Researcher: How can a binder satisfy a surface that mixes aromatic rings, polar loops and positive charges? The target is a KTSC domain-containing protein from a Dehalococcoidia bacterium: MAVSWQSVESTNINQIGYDAGTQELSVRFNSGAEYVYKDVPGSVYADFLDSDSKGKFLNENIKSQYEYARV

The starting design is a 94-residue minibinder: MSSLEIDKAEARKILKIAKEMEAKLKKGKKVDAKDLLEQVTKTNKIMEKNSDDQDGLIFLLEIEGDLKRGVELANDEALVVAQTMIRMAKALLN

Modeller: It must balance greasy packing against polar pairing. However believable, these structures and binding effects are computed, never measured.

Researcher: Binder Gln54, in helix 3, packs against target Gly55 and Lys56 and hydrogen-bonds to Asn59. I'm curious whether p.Gln54Tyr holds the target more firmly.

Modeller: No, just as firmly, by prediction. Tyrosine keeps the packing without the hydrogen bond, suggesting that bond is dispensable. The starting sequence remains the working design.

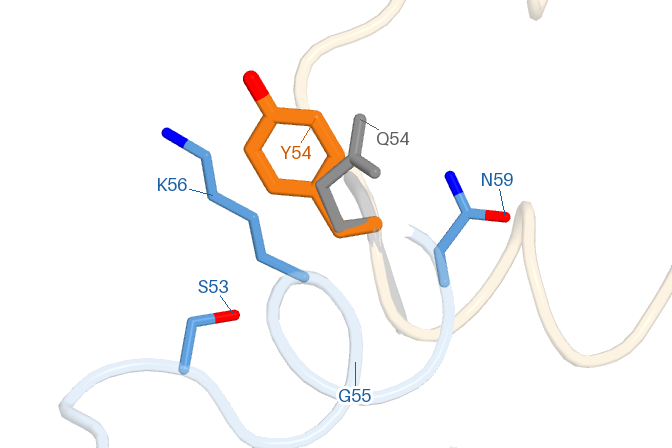
Binder p.Gln54Tyr near target Gly55, Lys56 and Asn59, with the old side chain gray, the new orange and target residues blue. These views use one predicted model apiece and draw its polar contacts as dashes; the discussion ignores those that don't recur across predictions.

Researcher: Binder Asp55 hydrogen-bonds to target Ser10 and the Gly55 backbone. Is p.Asp55Ser an upgrade or a downgrade?

Modeller: A predicted downgrade, with no reliable docking. Serine may be too short to bridge those partners.

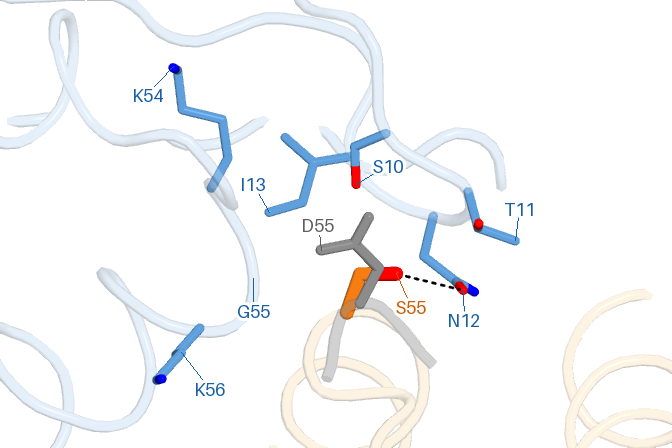
Binder p.Asp55Ser near target Ser10 and Gly55.

Researcher: Binder Leu57 only grazes target Asn59. Does p.Leu57Arg strengthen or weaken the complex?

Modeller: Neither, as modelled. Arginine finds no lasting partner, so this position probably lies outside the interface. Leucine stays.

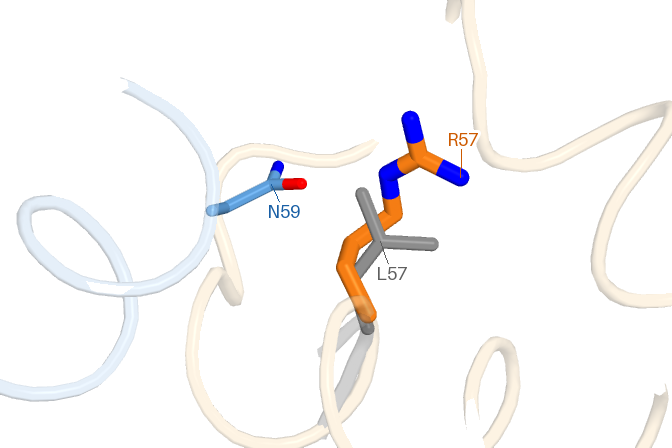
Binder p.Leu57Arg near target Asn59.

Researcher: Binder Glu62, in helix 3, lies against target Phe29, Tyr35 and Tyr68, hydrogen-bonds to Tyr37 and Tyr68, and salt-bridges Lys63. Is p.Glu62Leu likely to reinforce the interaction?

Modeller: Yes, greatly, by prediction. Leucine keeps the aromatic packing and gives up the polar bonds. Burying a carboxylate among rings probably cost more in shed water than those bonds repaid. Binder Asp55 also gains contacts with target Ser10 and Thr11. This mutant becomes the working design.

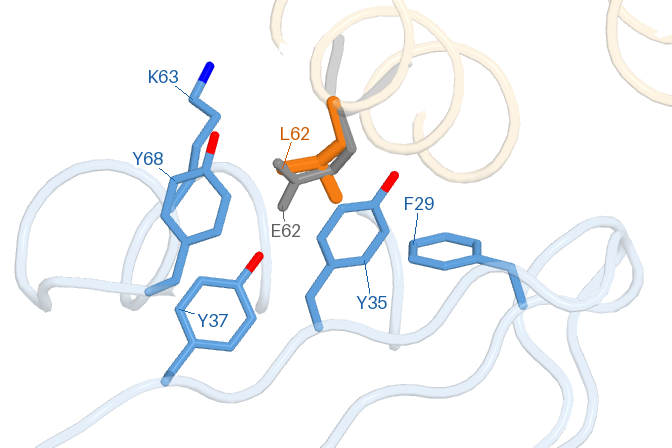
Binder p.Glu62Leu among target Phe29, Tyr35, Tyr37, Lys63 and Tyr68.

Researcher: Binder Leu73, in a loop, brushes target Arg70. With p.Leu73Asp, gain, loss or no real change?

Modeller: A predicted loss. Aspartate forms no salt bridge, and binder Asp55 loses its new contacts. The local contacts leave the cause unclear.

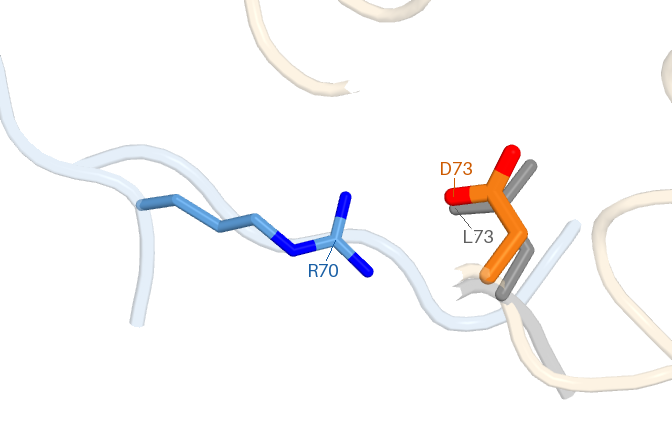
Binder p.Leu73Asp near target Arg70.

Researcher: Binder Arg87, in helix 4, rests on target Thr11 and hydrogen-bonds to Asn12. Does p.Arg87Tyr give a firmer hold?

Modeller: No, the predicted hold is far weaker. Tyrosine keeps both contacts, so they don't explain it, though binder Asp55 again loses its added contacts. Arginine's charge or flexible reach may matter.

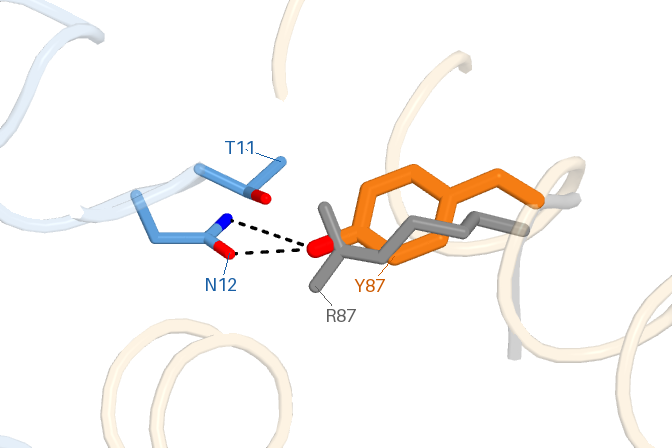
Binder p.Arg87Tyr near target Thr11 and Asn12.

Researcher: Binder Arg69, in helix 3, scarcely reaches target Tyr68. Is p.Arg69Lys an upgrade or a downgrade?

Modeller: A sideways move, by prediction. Lysine keeps the charge and makes no persistent contact, so little is probably at stake. Arginine stays.

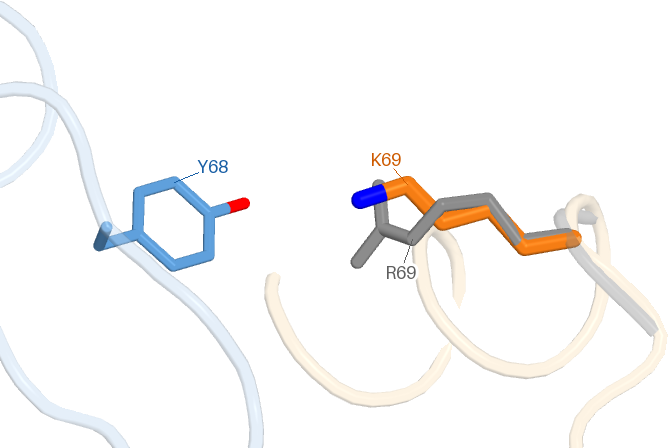
Binder p.Arg69Lys near target Tyr68.

Researcher: Binder Asp55 bonds to target Ser10, Thr11 and Gly55, while binder Asp66, in helix 3, hydrogen-bonds to target Tyr35 and salt-bridges Arg70. Do p.Asp55Ser and p.Asp66Tyr together strengthen or weaken the complex?

Modeller: They weaken the modelled complex greatly, leaving its arrangement uncertain. Two likely anchors disappear together, so the blame cannot be divided, although serine was unfavorable alone earlier.

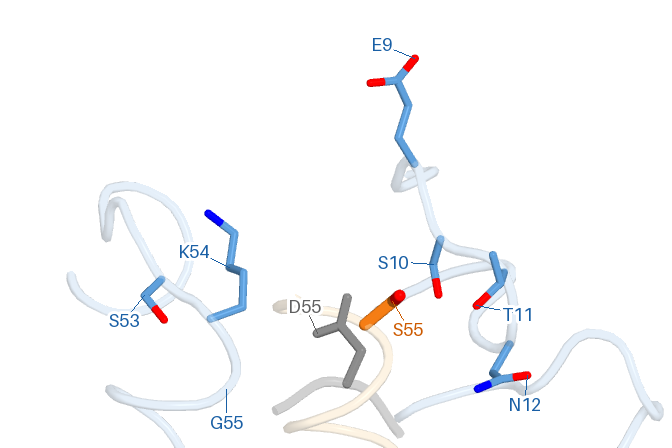
Binder p.Asp55Ser near target Ser10, Thr11 and Gly55.

Researcher: Binder Phe59, in helix 3, packs against target Asn12, Phe29 and Ser31, and binder Leu62 against target Phe29, Tyr35 and Tyr68. Are p.Phe59Ile and p.Leu62Tyr together likely to reinforce the interaction?

Modeller: No, they are predicted to undermine it severely, and no convincing docking emerges. Isoleucine might fit poorly, tyrosine might crowd the rings, or both.

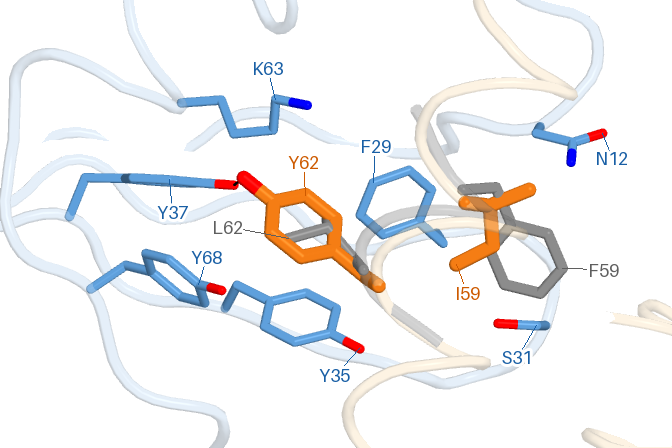
Binder p.Phe59Ile and p.Leu62Tyr near target Asn12, Phe29, Ser31, Tyr35 and Tyr68.

Researcher: Take binder Asp66 alone, paired with target Tyr35 and Arg70. With p.Asp66Gln, gain, loss or no real change?

Modeller: A large predicted loss, without a trustworthy structure. Glutamine can hydrogen-bond but is longer and neutral, suggesting this spot needs a compact negative charge.

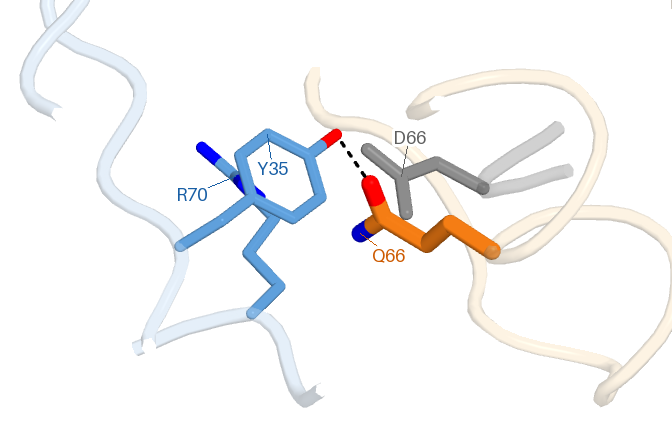
Binder p.Asp66Gln near target Tyr35 and Arg70.

Researcher: And binder Phe59 alone, against target Asn12, Phe29 and Ser31? Does p.Phe59Val tighten the hold?

Modeller: No, the predicted hold is much looser and the placement uncertain. Valine probably cannot fill a flat ring's space, and its branching near the backbone suits helices poorly.

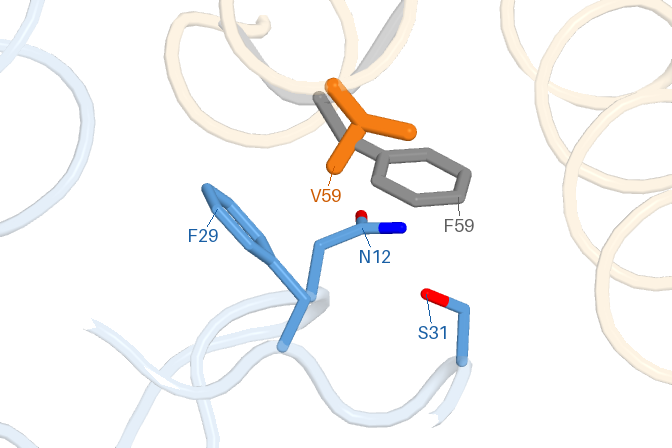
Binder p.Phe59Val near target Asn12, Phe29 and Ser31.

Researcher: Binder Ile58, in helix 3, nestles against target Leu58, Asn59 and Lys63. Is p.Ile58Leu an upgrade or a downgrade?

Modeller: A large predicted downgrade. Leucine keeps those contacts and adds target Phe29, but binder Asp55 loses its Ser10 packing and Thr11 bond. Different branching may shift the helix; touching more need not mean fitting better.

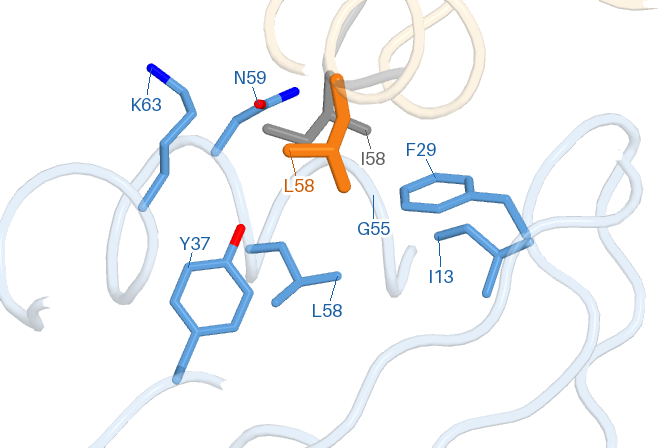
Binder p.Ile58Leu near target Phe29, Leu58, Asn59 and Lys63.

Researcher: Return to binder Phe59, lying against target Asn12, Phe29 and Ser31. Does p.Phe59His strengthen or weaken the complex?

Modeller: It strengthens the modelled complex. Histidine still packs against target Asn12 and Phe29 and adds hydrogen bonds to Asn12 and Ser31. A flat ring with polar nitrogens seems to suit this partly polar patch. Binder Arg87 also bonds to target Thr11. This becomes the working design.

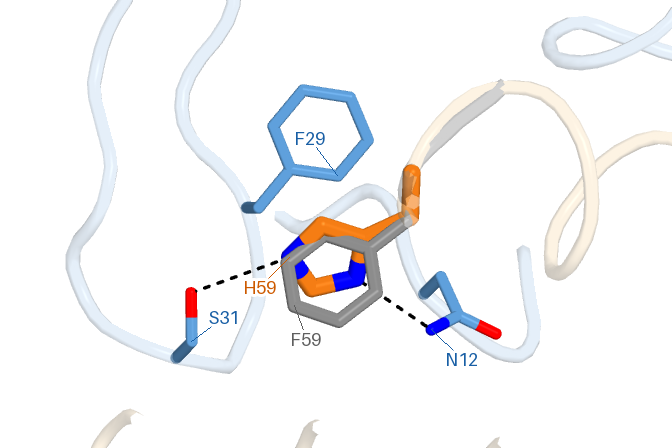
Binder p.Phe59His near target Asn12, Phe29 and Ser31.

Researcher: Binder Asp53, in a loop, just skims target Thr11. Is p.Asp53Glu likely to reinforce the interaction?

Modeller: No, predicted binding is left as is. The longer glutamate hydrogen-bonds to Thr11, but such an edge bond may merely replace one with water. Aspartate stays.

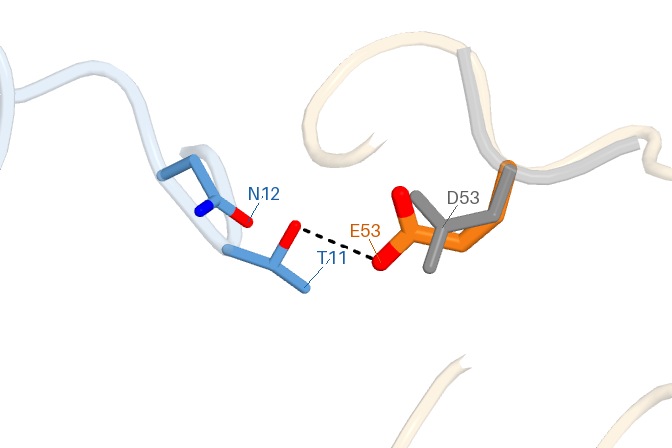
Binder p.Asp53Glu near target Thr11 and Asn12.

Researcher: Binder Met1 has no stable target contact, while binder Gln54 meets target Gly55, Lys56 and Asn59. Say we combine p.Met1Gln and p.Gln54Gly. Gain, loss or no real change?

Modeller: A predicted gain. Binder Gln1 stays unengaged and Gly54 hardly touches the target, yet binder Ile58 adds packing against target Phe29 and Gly55, and binder Leu62 against target Lys63. Removing a side chain may let the helix settle closer, but neither mutation is isolated. Both enter the working design.

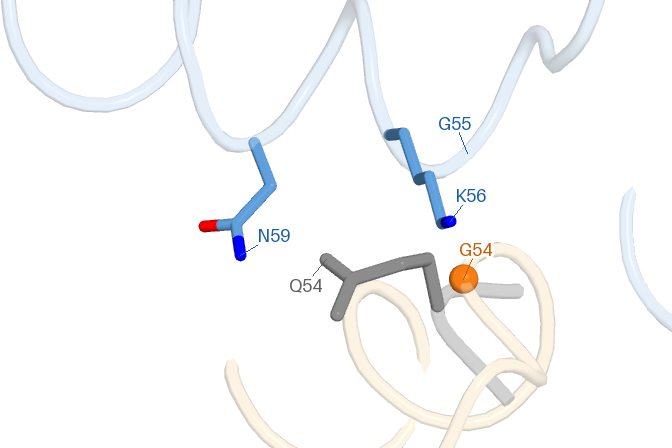
Binder p.Gln54Gly near target Gly55, Lys56 and Asn59.

Researcher: Binder Leu61, in helix 3, grazes target Asn59 and Lys63. Does p.Leu61Met hold the target more firmly?

Modeller: No, less firmly, by prediction. Methionine gains packing against Lys63, which doesn't explain the decline; pinning down a more flexible chain may carry a cost.

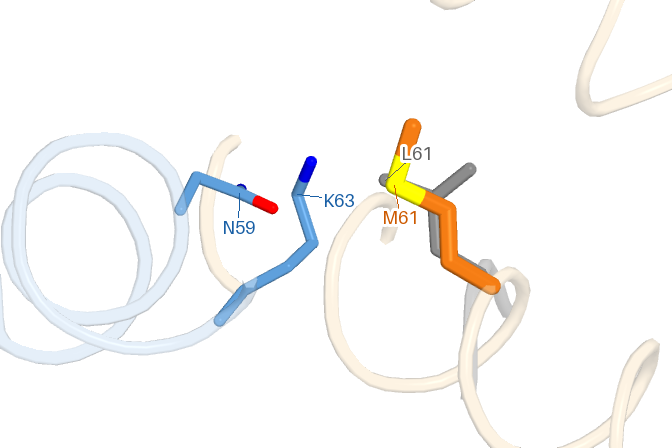
Binder p.Leu61Met near target Asn59 and Lys63.

Researcher: Binder Arg87 now hydrogen-bonds to both target Thr11 and Asn12. Is p.Arg87Gln an upgrade or a downgrade?

Modeller: A large predicted downgrade. Glutamine loses both bonds and only brushes Thr11. Since tyrosine also fared badly, this loop seems to favor arginine's combination of length, charge and multiple donors.

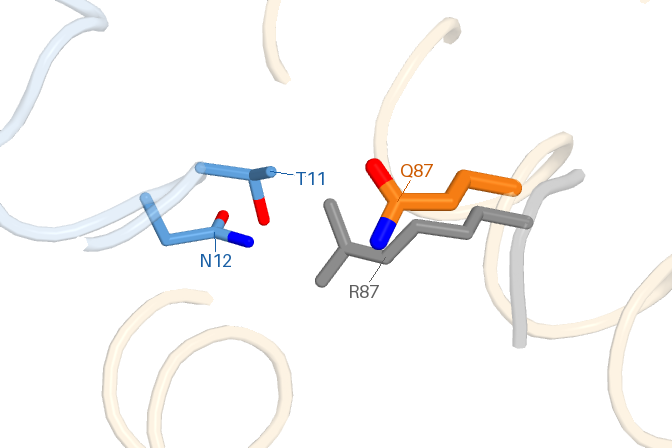
Binder p.Arg87Gln near target Thr11 and Asn12.

Researcher: Binder Val80, in helix 4, rests against target Ser31. Does p.Val80Ile strengthen or weaken the complex?

Modeller: Neither, as modelled. Isoleucine makes the same contact, its extra carbon apparently finding nothing useful. Valine stays.

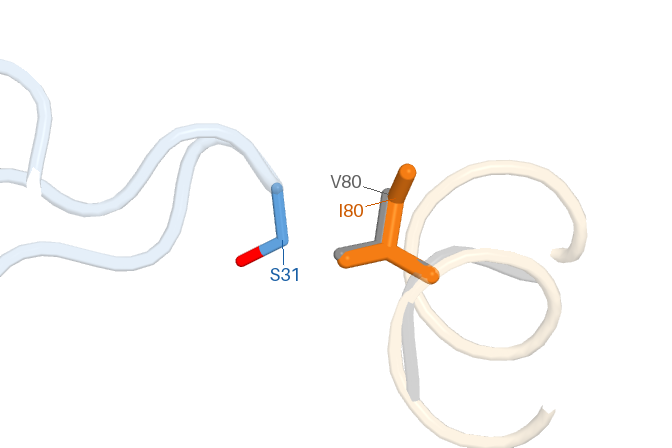
Binder p.Val80Ile near target Ser31.

Researcher: Which design comes out best?

Modeller: The one carrying p.Met1Gln, p.Gln54Gly, p.Phe59His and p.Glu62Leu, predicted to bind far better than the start, with a confidently modelled interface: QSSLEIDKAEARKILKIAKEMEAKLKKGKKVDAKDLLEQVTKTNKIMEKNSDDGDGLIHLLLIEGDLKRGVELANDEALVVAQTMIRMAKALLN

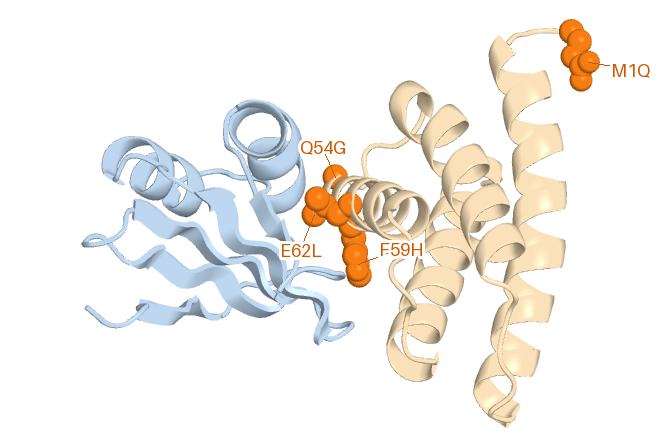
The final complex, with the target pale blue, the binder pale orange and changed side chains as orange spheres.

Researcher: What does this target want from a binder?

Modeller: The predictions favor a greasy center with well-matched polar partners around it. On binder helix 3, that means leucine at 62 against the target's aromatic cluster, isoleucine at 58 beside it, and histidine at 59 for target Asn12 and Ser31. They favor binder Asp55 for target Ser10 and Gly55, binder Asp66 for target Tyr35 and Arg70, and binder Arg87 for the target's Thr11–Asn12 loop. Glycine at binder 54 may help, though it appears only alongside p.Met1Gln.

They argue against burying an acid at binder 62, losing the ring at 59, swapping isoleucine for leucine at 58, or replacing the charged anchors with neutral residues. Extra contacts at the rim bring no predicted benefit here.